How can a small protein settle against a surface where charged side chains, which are costly to strip of water, lie among aromatic and aliphatic ones? That is the problem posed by the strands and loops of this target, an outer membrane protein beta-barrel domain-containing protein from Rikenellaceae.

Target sequence: MKHIKLLAVIAAMTICGTISAQQTFFKVSYSNAAIEMKSGRLPVTENMNGLSIGVSQARPLPGELPFFYEYGVDAMAVFGDHNSTLVSAIVPVSLMYQLDLGQIQLLPFAGLNLTAHILGQSKYEGVTGDWFKSDNGKSAANRFQLCAQLGVKAVYNRYFLGFAYHPSLTNLADRTSLNLINVSFGFMF

Starting minibinder, 65 residues: DKYYFYDGGDSEIDAYINKQLFKYHIFFGASPKKVLELADKLKSKKPKSKEEVRKIVVEFIKKNN

The predicted pose of the binder on its target:
């Protein structure tokens, strides 16, 4: 696959000196995944917590306004009740706007991502469950979800804090959403 | 339309039952048919505590895994 070569290209473009409008972001995030089943009167919510890492590239859009498009890749692992583990890959694409506040740059963003669930398993009372166990080519949970994402980065010097919310646009399972909150710390090249 | 496996009441035990059925469905990849089988078993046994619910659910999962 070309992901290592893509990362190398992104790194090289970031190092090219005087291209000040291109930025590479590297981050580590605390992740909260809220899984909610809507069953009418009594919705059920399960929270899973963990970490993610990610890298992205932001490039300017043409025009006078400071819009950037951003794309990248994240890896996430979250853990929850019943020794549950969810490992996912996330491919975001966002539109980002630069607000220059002097010493701090504020970068609100909105976009979409494709989330691919690599591993979902749970252990309960000595029994191991697979979230994506197939039954006639179907499983209870979907391996792929389309999600929105909304958030903001606050940049000081080469470091940033980020906050993002990822509401799912497609369900994790029938009547079941998976929504993420990420709080990120990272740096720019 | 509504998604539910269990048509009991609104008691604390009924809410716990619904939560256990949801966990079985997602965390164990249980088909809707299997989840409804567990729901019917819980409805017939009418457990009066969360511990009784848990014992029935664990037994069912172990037997059907």
């Amino acid at each position: 696959m070309k992901h290592i070569k893509l990362l190398a290209v992104i790194a090289a473009m970031t190092i090219c000196g005087t291209i000040s409008a291109q930025q590479t972001f590297f981050k580590v995030s605390y992740s909260n995944a809220a899984i909610e089943m809507k069953s009418g009167r009594l919705p059920v919510t399960e929270n899973m917590n963990g970490l993610s890492i990610g890298v992205s590239q932001a490039r300017p859009l043409p025009g006078e306004l400071p819009f950037f498009y951003e794309y990248g890749v994240d890896a996430m692992a979250v853990f929850g009740d019943h020794n549950s583990t969810l490992v996912s890959a996330i491919v975001p694409v966002s539109l980002m706007y630069q607000l220059d506040l002097g010493q701090i740059q504020l970068l609100p963003f909105a976009g979409l991502n494709l989330t691919a669930h690599i591993l979902g398993q749970s252990k309960y009372e000595g029994v191991t469950g697979d979230w994506f166990k197939s039954d006639n080519g179907k499983s209870a949970a979907n391996r792929f979800q389309l999600c929105a994402q909304l958030g903001v980065k606050a940049v000081y010097n080469r470091y940033f804090l980020g906050f993002a919310y990822h509401p799912s646009l497609t369900n994790l399972a029938d009547r079941t959403s998976l929504n993420l909150i990420n709080v990120s710390f990272g740096f720019m090249f | 339309d509504k998604y539910y496996f269990y048509d009991g009441g609104d008691s604390e035990i009924d809410a716990y039952i619904n939560k256990q059925l949801f966990k079985y469905h997602i965390f164990f990849g249980a088909s809707p048919k299997k989840v409804l089988e567990l729901a019917d078993k819980l409805k017939s046994k009418k457990p009066k505590s969360k511990e009784e619910v848990r014992k029935i659910v664990v037994e069912f999962i172990k037997k059907n895994n």

All structures and binding changes here are computed predictions, not laboratory observations. Each mutant carries substitutions in the binder and is compared with its parent, the best design so far, called the incumbent.

Q: What does p.Lys23Ala do in the first helix?

A: Predicted affinity is about the same. Lys23 forms salt bridges with target Glu46 and Asp81 and lies against His82, whereas alanine only grazes that histidine. New contacts, from binder Tyr4 to target Ser39 and binder Gln20 to target Tyr124, may offset the missing charge pairs. The starting design remains the incumbent.

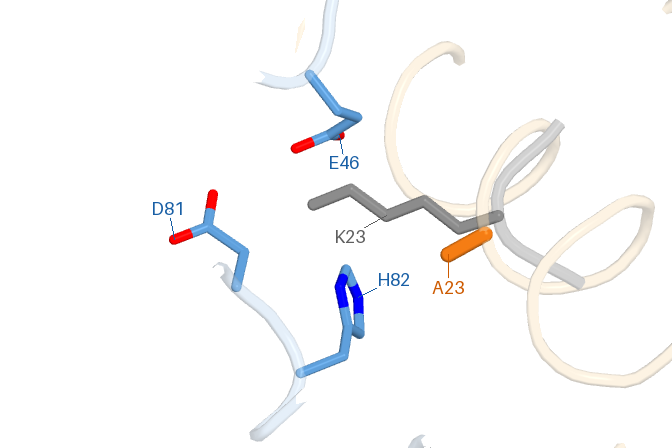
The p.Lys23Ala site, with the old side chain in gray, the new one in orange, and target Glu46, Asp81 and His82 in blue. In every panel, a dashed line is a polar contact in that particular model; the discussion ignores those that don't recur across predictions.

Q: How does p.Tyr3Met, in the N-terminal loop, compare?

A: It is expected to reduce affinity. Tyrosine rests on target Asp174 and Arg175, but methionine retains only Asp174, and the salt bridge from binder Asp10 to target Arg41 disappears. A flat ring may support this loop better than a flexible chain does. Tyr3 stays.

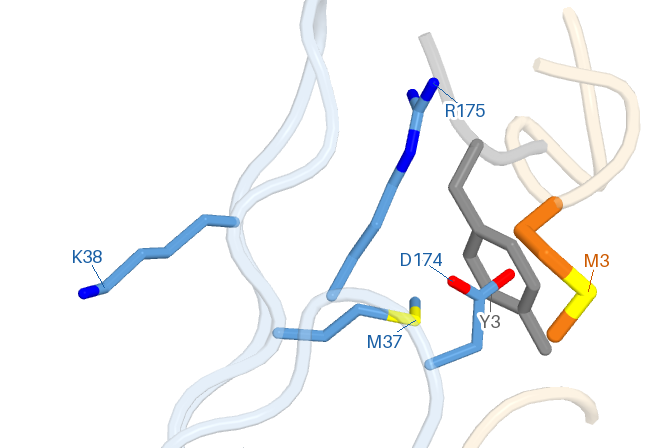
The p.Tyr3Met site with target Met37, Lys38, Asp174 and Arg175.

Q: What about p.Ala30Pro, in the loop after the first helix?

A: This mutant is inferior by the score and is dropped. Alanine brushes target Ala140, while proline brushes Asp135. The backbone of binder Ser31 gains a hydrogen bond to that aspartate, and binder Ile61 reaches target Tyr124, but binder Asn65 leaves target Val127. These exchanges offer no clear explanation, though proline may constrain the loop unfavorably.

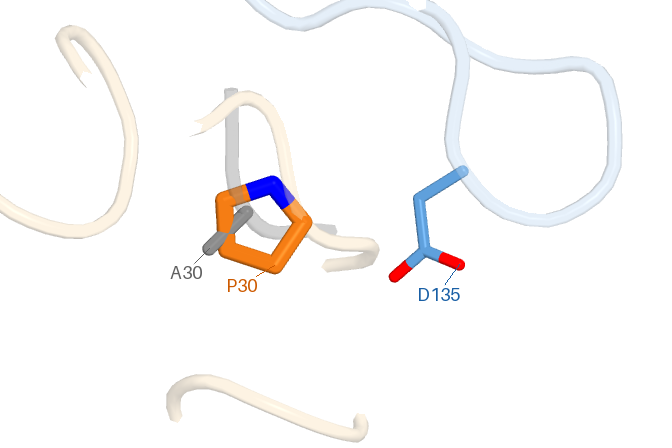
The p.Ala30Pro site beside target Asp135.

Q: Suppose p.Tyr3Gln is combined with p.Phe22Asn and p.Phe27Trp in the first helix?

A: The result is a predicted loss, and none is kept. In the incumbent, Tyr3 meets target Asp174 and Arg175, Phe22 covers target Met37 and Val44, and Phe27 sits against target His82, Ser122 and Trp131. The mutant cannot be placed reliably, so its contacts are unknown. Removing two rings and enlarging another could spoil the fit, but no single substitution can be blamed.

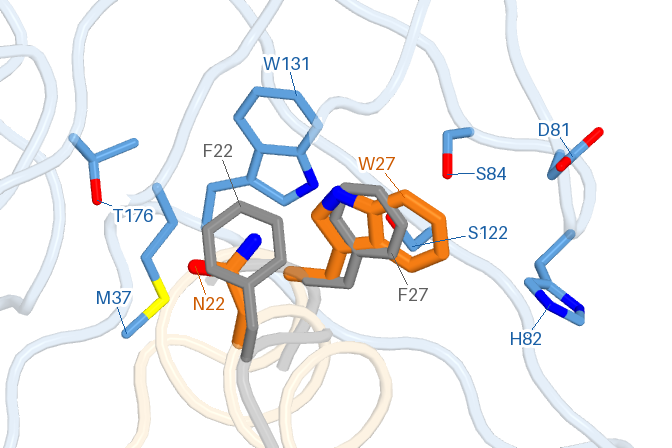
The p.Phe27Trp and p.Phe22Asn sites with nearby target residues, including Met37, His82, Ser122 and Trp131.

Q: What follows from p.Lys19Gln, p.Lys23Arg and p.His25Tyr, all in the first helix?

A: Together they are expected to enhance affinity, and all three enter the incumbent. Position 19 gives up its salt bridge to target Glu46 and most of its contact with target Val44. Arg23 preserves the bridges to target Glu46 and Asp81 while fitting more closely against Asp81. Where His25 met only target Ala140, Tyr25 also reaches Met37 and Ala173 and hydrogen-bonds to the Asp174 backbone. Arginine's broad charged group suits neighboring carboxylates, and tyrosine offers both a ring and a hydroxyl, but their contributions cannot be separated.

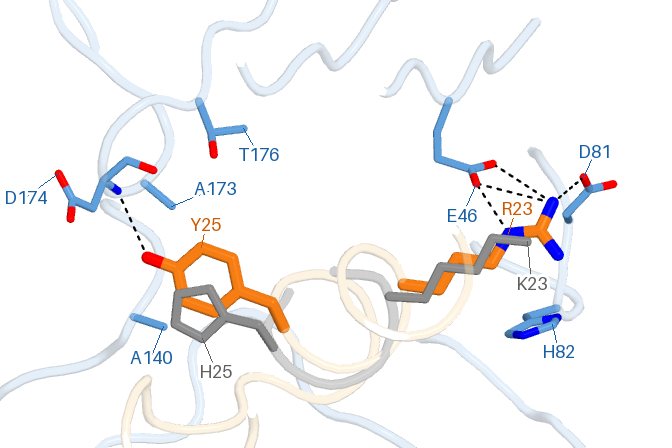
The p.Lys23Arg and p.His25Tyr sites with target Glu46, Asp81, His82, Ala140, Ala173, Asp174 and Thr176.

Q: On the same helix, what is the effect of p.Gln20Glu?

A: The mutant is predicted to bind more tightly and becomes the incumbent. Glutamine hardly reaches target His82, whereas glutamate hydrogen-bonds to it. Binder Gln19 also gains hydrogen bonds to target Glu46 and the Thr45 backbone. A carboxylate is a stronger acceptor than an amide of similar size, which may help seat this stretch of helix.

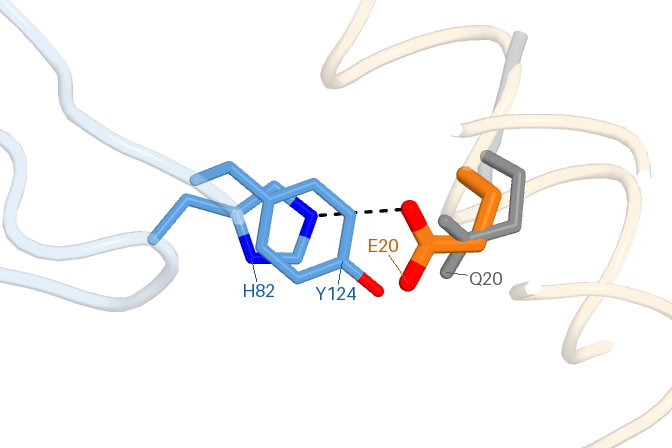
The p.Gln20Glu site with target His82 and Tyr124.

Q: How does the charge reversal p.Lys63Glu fare in the third helix?

A: Expected affinity is essentially unchanged, so Lys63 stays. Neither side chain makes lasting contact with the target, which probably explains the indifference. Binder Tyr3 and Tyr4 pick up contacts with target Val44 and Ser39, respectively, without evident benefit.

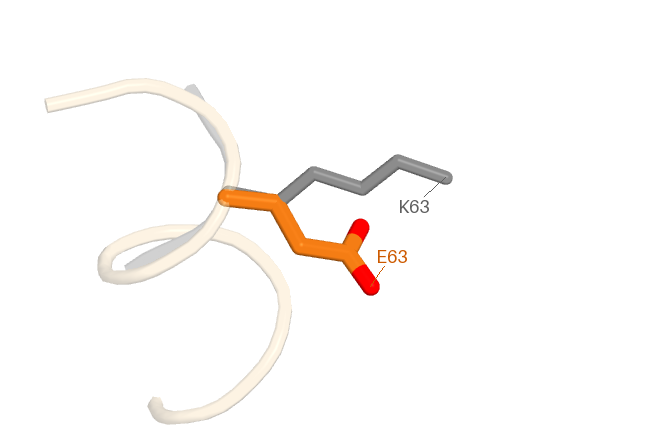
The p.Lys63Glu site, with no target residue near enough to draw.

Q: What happens with p.Phe27Met in the first helix, p.Ala30Phe in the following loop and p.Arg54Met in the third helix?

A: A large predicted loss leaves the incumbent in place. Phe27 contacts target Glu46, His82, Ser84, Ser122 and Trp131, with a backbone hydrogen bond to Ser122; methionine keeps only Trp131. Phe30 finds no stable partner, although Met54 lies closer against target Tyr124 than arginine did. Binder Phe5, Phe22 and Tyr25 also lose contacts. Vacating the space filled by Phe27 is a plausible cause, though it is not tested alone.

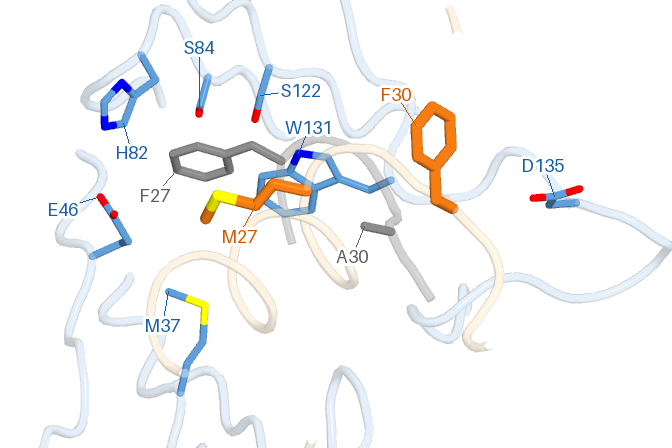
The p.Phe27Met and p.Ala30Phe sites with target residues including Glu46, His82, Ser84, Ser122, Trp131 and Asp135.

Q: And p.Lys34Asn, in the second helix?

A: It is superior by the score and is carried forward. Lysine has no persistent target partner, and asparagine merely skims target Asp135. So faint a contact does not explain the predicted gain.

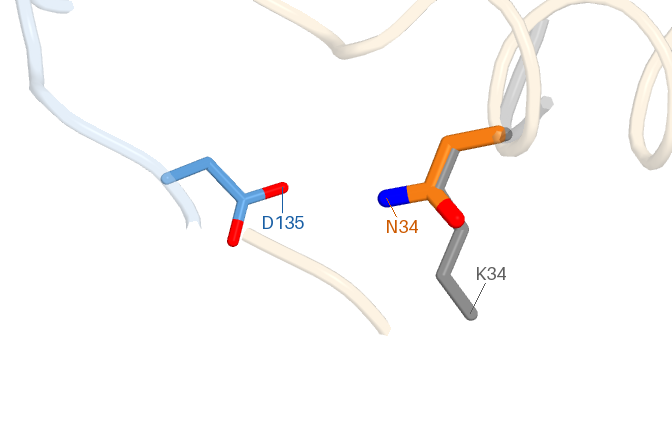
The p.Lys34Asn site beside target Asp135.

Q: What does p.Gly29Lys do, just beyond the first helix?

A: It is expected to reduce affinity sharply, so Gly29 stays. Glycine lies lightly against target Asp130, Trp131, Lys133 and Ala140. Lysine hydrogen-bonds to the target backbone at Asp130 and Lys133 and also meets Ser134, Asp135 and Lys138. However, binder Gln19 loses its bond to target Thr45, and binder Phe22 and Arg23 lose packing against target Glu36 and Asp81, respectively. Making room for a side chain may shift the helix, so added local contacts need not mean a better interface.

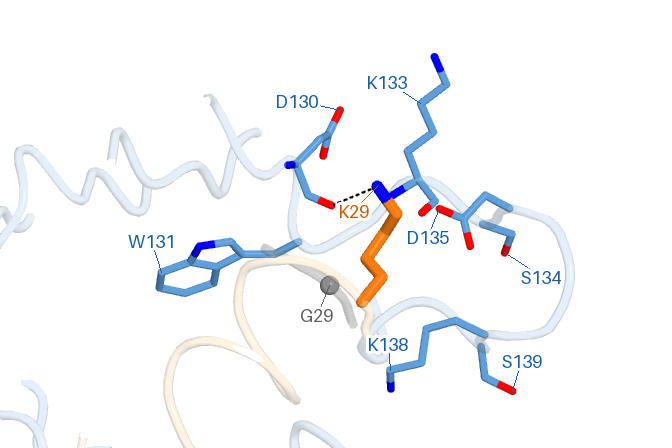
The p.Gly29Lys site with target residues including Asp130, Trp131, Lys133, Ser134, Asp135 and Lys138.

Q: How do the loop substitutions p.Tyr4His and p.Gly9Gln fare alongside p.Ile61Val in the third helix?

A: This mutant is predicted to bind much more weakly and is set aside. Position 4 trades a glancing contact with target Ser39 for packing and a hydrogen bond with Arg41. Gln9 brushes target Arg41 and Leu42, and Val61 still meets target Val127. Meanwhile, binder Phe5 leaves target Met37, and binder Phe27 loses its backbone bond to target Ser122. Those losses may matter, but cannot be traced to one substitution.

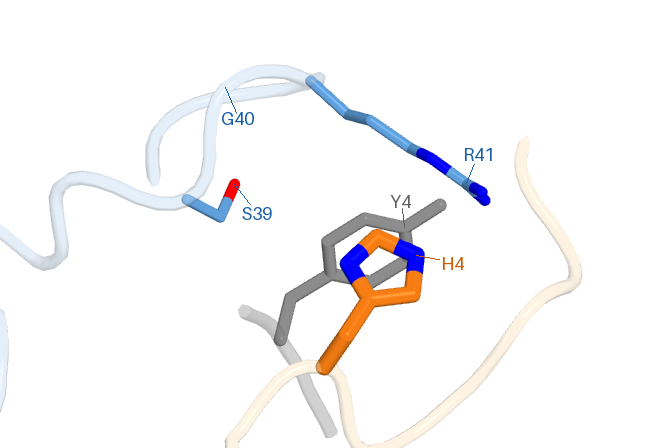
The p.Tyr4His site with target Ser39, Gly40 and Arg41.

Q: What comes of p.Ile26Glu, p.Phe27Tyr and p.Gly29Ala, around the end of the first helix?

A: The combination is far inferior by the score, and the incumbent stands. Ile26 rests on target Trp131, while glutamate instead meets Met37 and forms a salt bridge with Lys138. Tyr27 retains only target Ser122 and Trp131, and Ala29 makes light contacts, as glycine did. Binder Phe22 and Arg23 both lose packing against target Glu46. The new charge pair apparently cannot repay the disturbed fit, whichever substitution causes it.

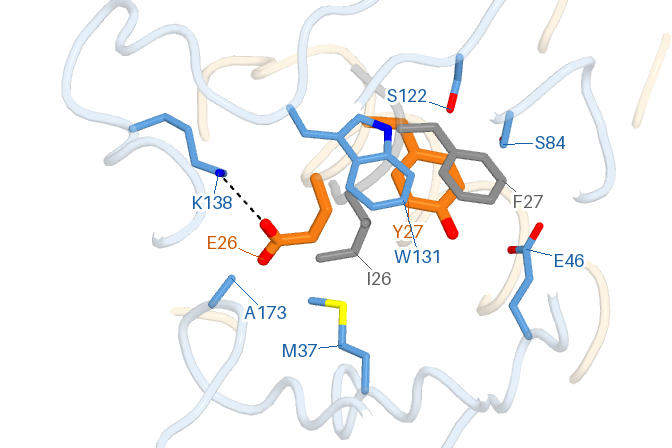
The p.Phe27Tyr and p.Ile26Glu sites with target residues including Met37, Glu46, Ser122, Trp131 and Lys138.

Q: What does p.Phe28Met do in the first helix?

A: It brings a large predicted loss, and Phe28 is retained. Both side chains lie along target Val127, Thr128 and Gly129, but only phenylalanine engages Tyr124. Hydrogen bonds from binder Glu20, Phe27 and Asn65 to target His82, Ser122 and Thr128, respectively, also vanish. Although binder Glu20 and Ile61 now reach target Tyr124, they seem a poor replacement for contact between two aromatic rings.

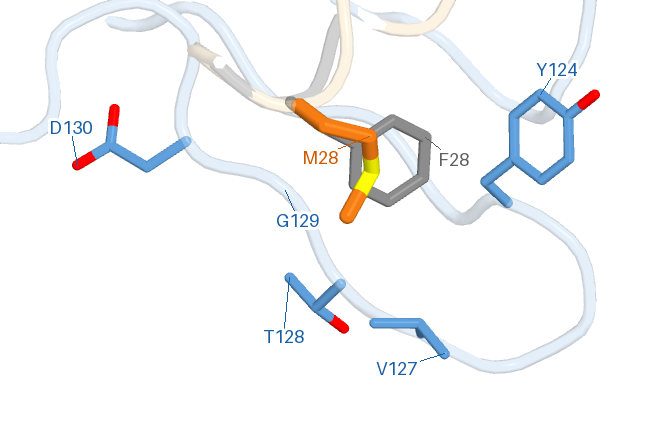
The p.Phe28Met site with target Tyr124, Val127, Thr128, Gly129 and Asp130.

Q: How does p.Val58Ala, in the third helix, compare?

A: Much weaker binding is predicted, so Val58 stays. Valine spans target Tyr124 and Glu125, whereas alanine reaches only Glu125. Binder Ile61 gains contact with that tyrosine, but the backbone bond from binder Phe27 to target Ser122 is lost. Valine's branched side chain probably supplies the bulk needed to brace the binder against this strand.

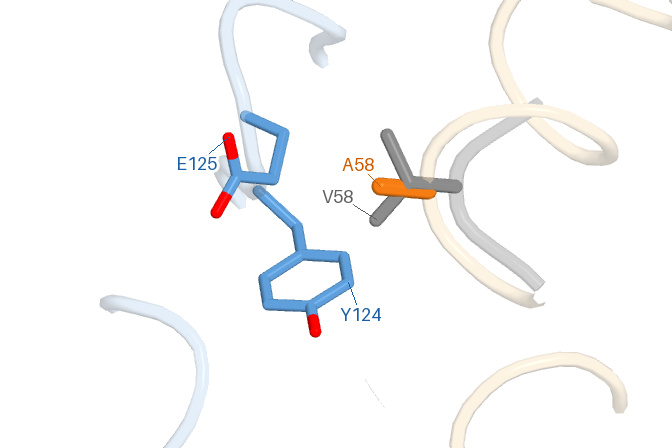
The p.Val58Ala site with target Tyr124 and Glu125.

Q: What if p.Tyr4Phe in the N-terminal loop accompanies p.Asp14Ser and p.Phe27Tyr in the first helix?

A: The set is expected to reduce affinity and is not adopted. Position 4 moves from skimming target Ser39 to resting on Met37, while position 14 has no steady partner either way. Tyr27 keeps phenylalanine's neighbors and hydrogen-bonds to target Glu46, but lacks the backbone bond to target Ser122. Binder Asn65 also loses its bond to target Lys133. Burying the hydroxyl may cost more than it returns, though the accompanying substitutions leave this uncertain.

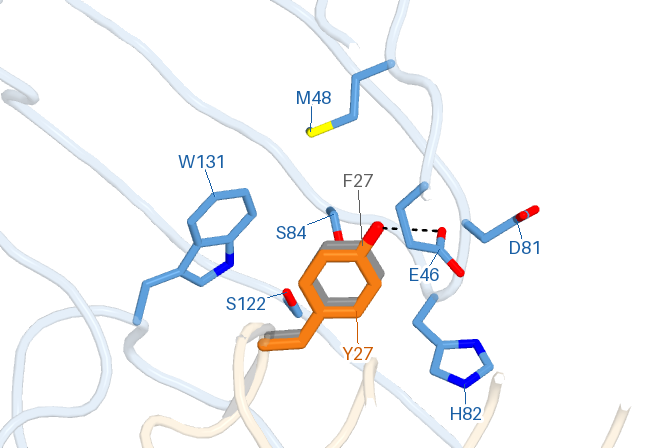
The p.Phe27Tyr site with target residues including Glu46, His82, Ser84, Ser122 and Trp131.

The best design overall carries p.Lys19Gln, p.Gln20Glu, p.Lys23Arg, p.His25Tyr and p.Lys34Asn. It is predicted to bind far more tightly than the start, and its interface is modelled with confidence.

Final sequence: DKYYFYDGGDSEIDAYINQELFRYYIFFGASPKNVLELADKLKSKKPKSKEEVRKIVVEFIKKNN

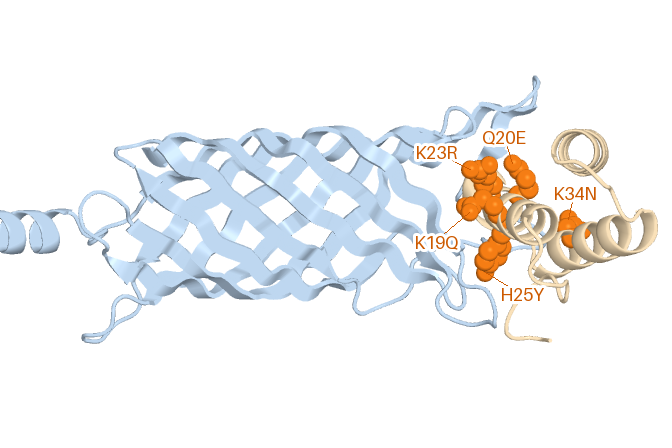
The final complex, with the target in pale blue, the binder in pale orange and side chains that differ from the start as orange spheres.

What, then, does this target want? The predictions favor a first helix rich in aromatic side chains, with Phe27 against target His82, Ser122 and Trp131, and Phe28 against target Tyr124 and Val127. Phe22 and Tyr25 cover the region around target Met37, and Ile26 meets target Trp131. From the third helix, nonpolar Val58 and Ile61 rest on target Tyr124 and Val127, respectively. Among these positions, the evidence is clearest for Phe28 and Val58, each changed alone.

The favored polar partners are Glu20 for target His82, Gln19 for target Thr45 and Glu46, and Arg23 for target Glu46 and Asp81, although alanine at 23 is tolerated in the starting design. Asn34 is favored for reasons that remain unclear.

The predictions discourage methionine in place of the rings at binder positions 3 and 28, trimming Val58, proline at 30 and a long side chain in place of Gly29. Every combination that replaces Phe27 also fares worse. Against this surface, a new hydrogen bond or salt bridge appears to help only when the existing packing survives.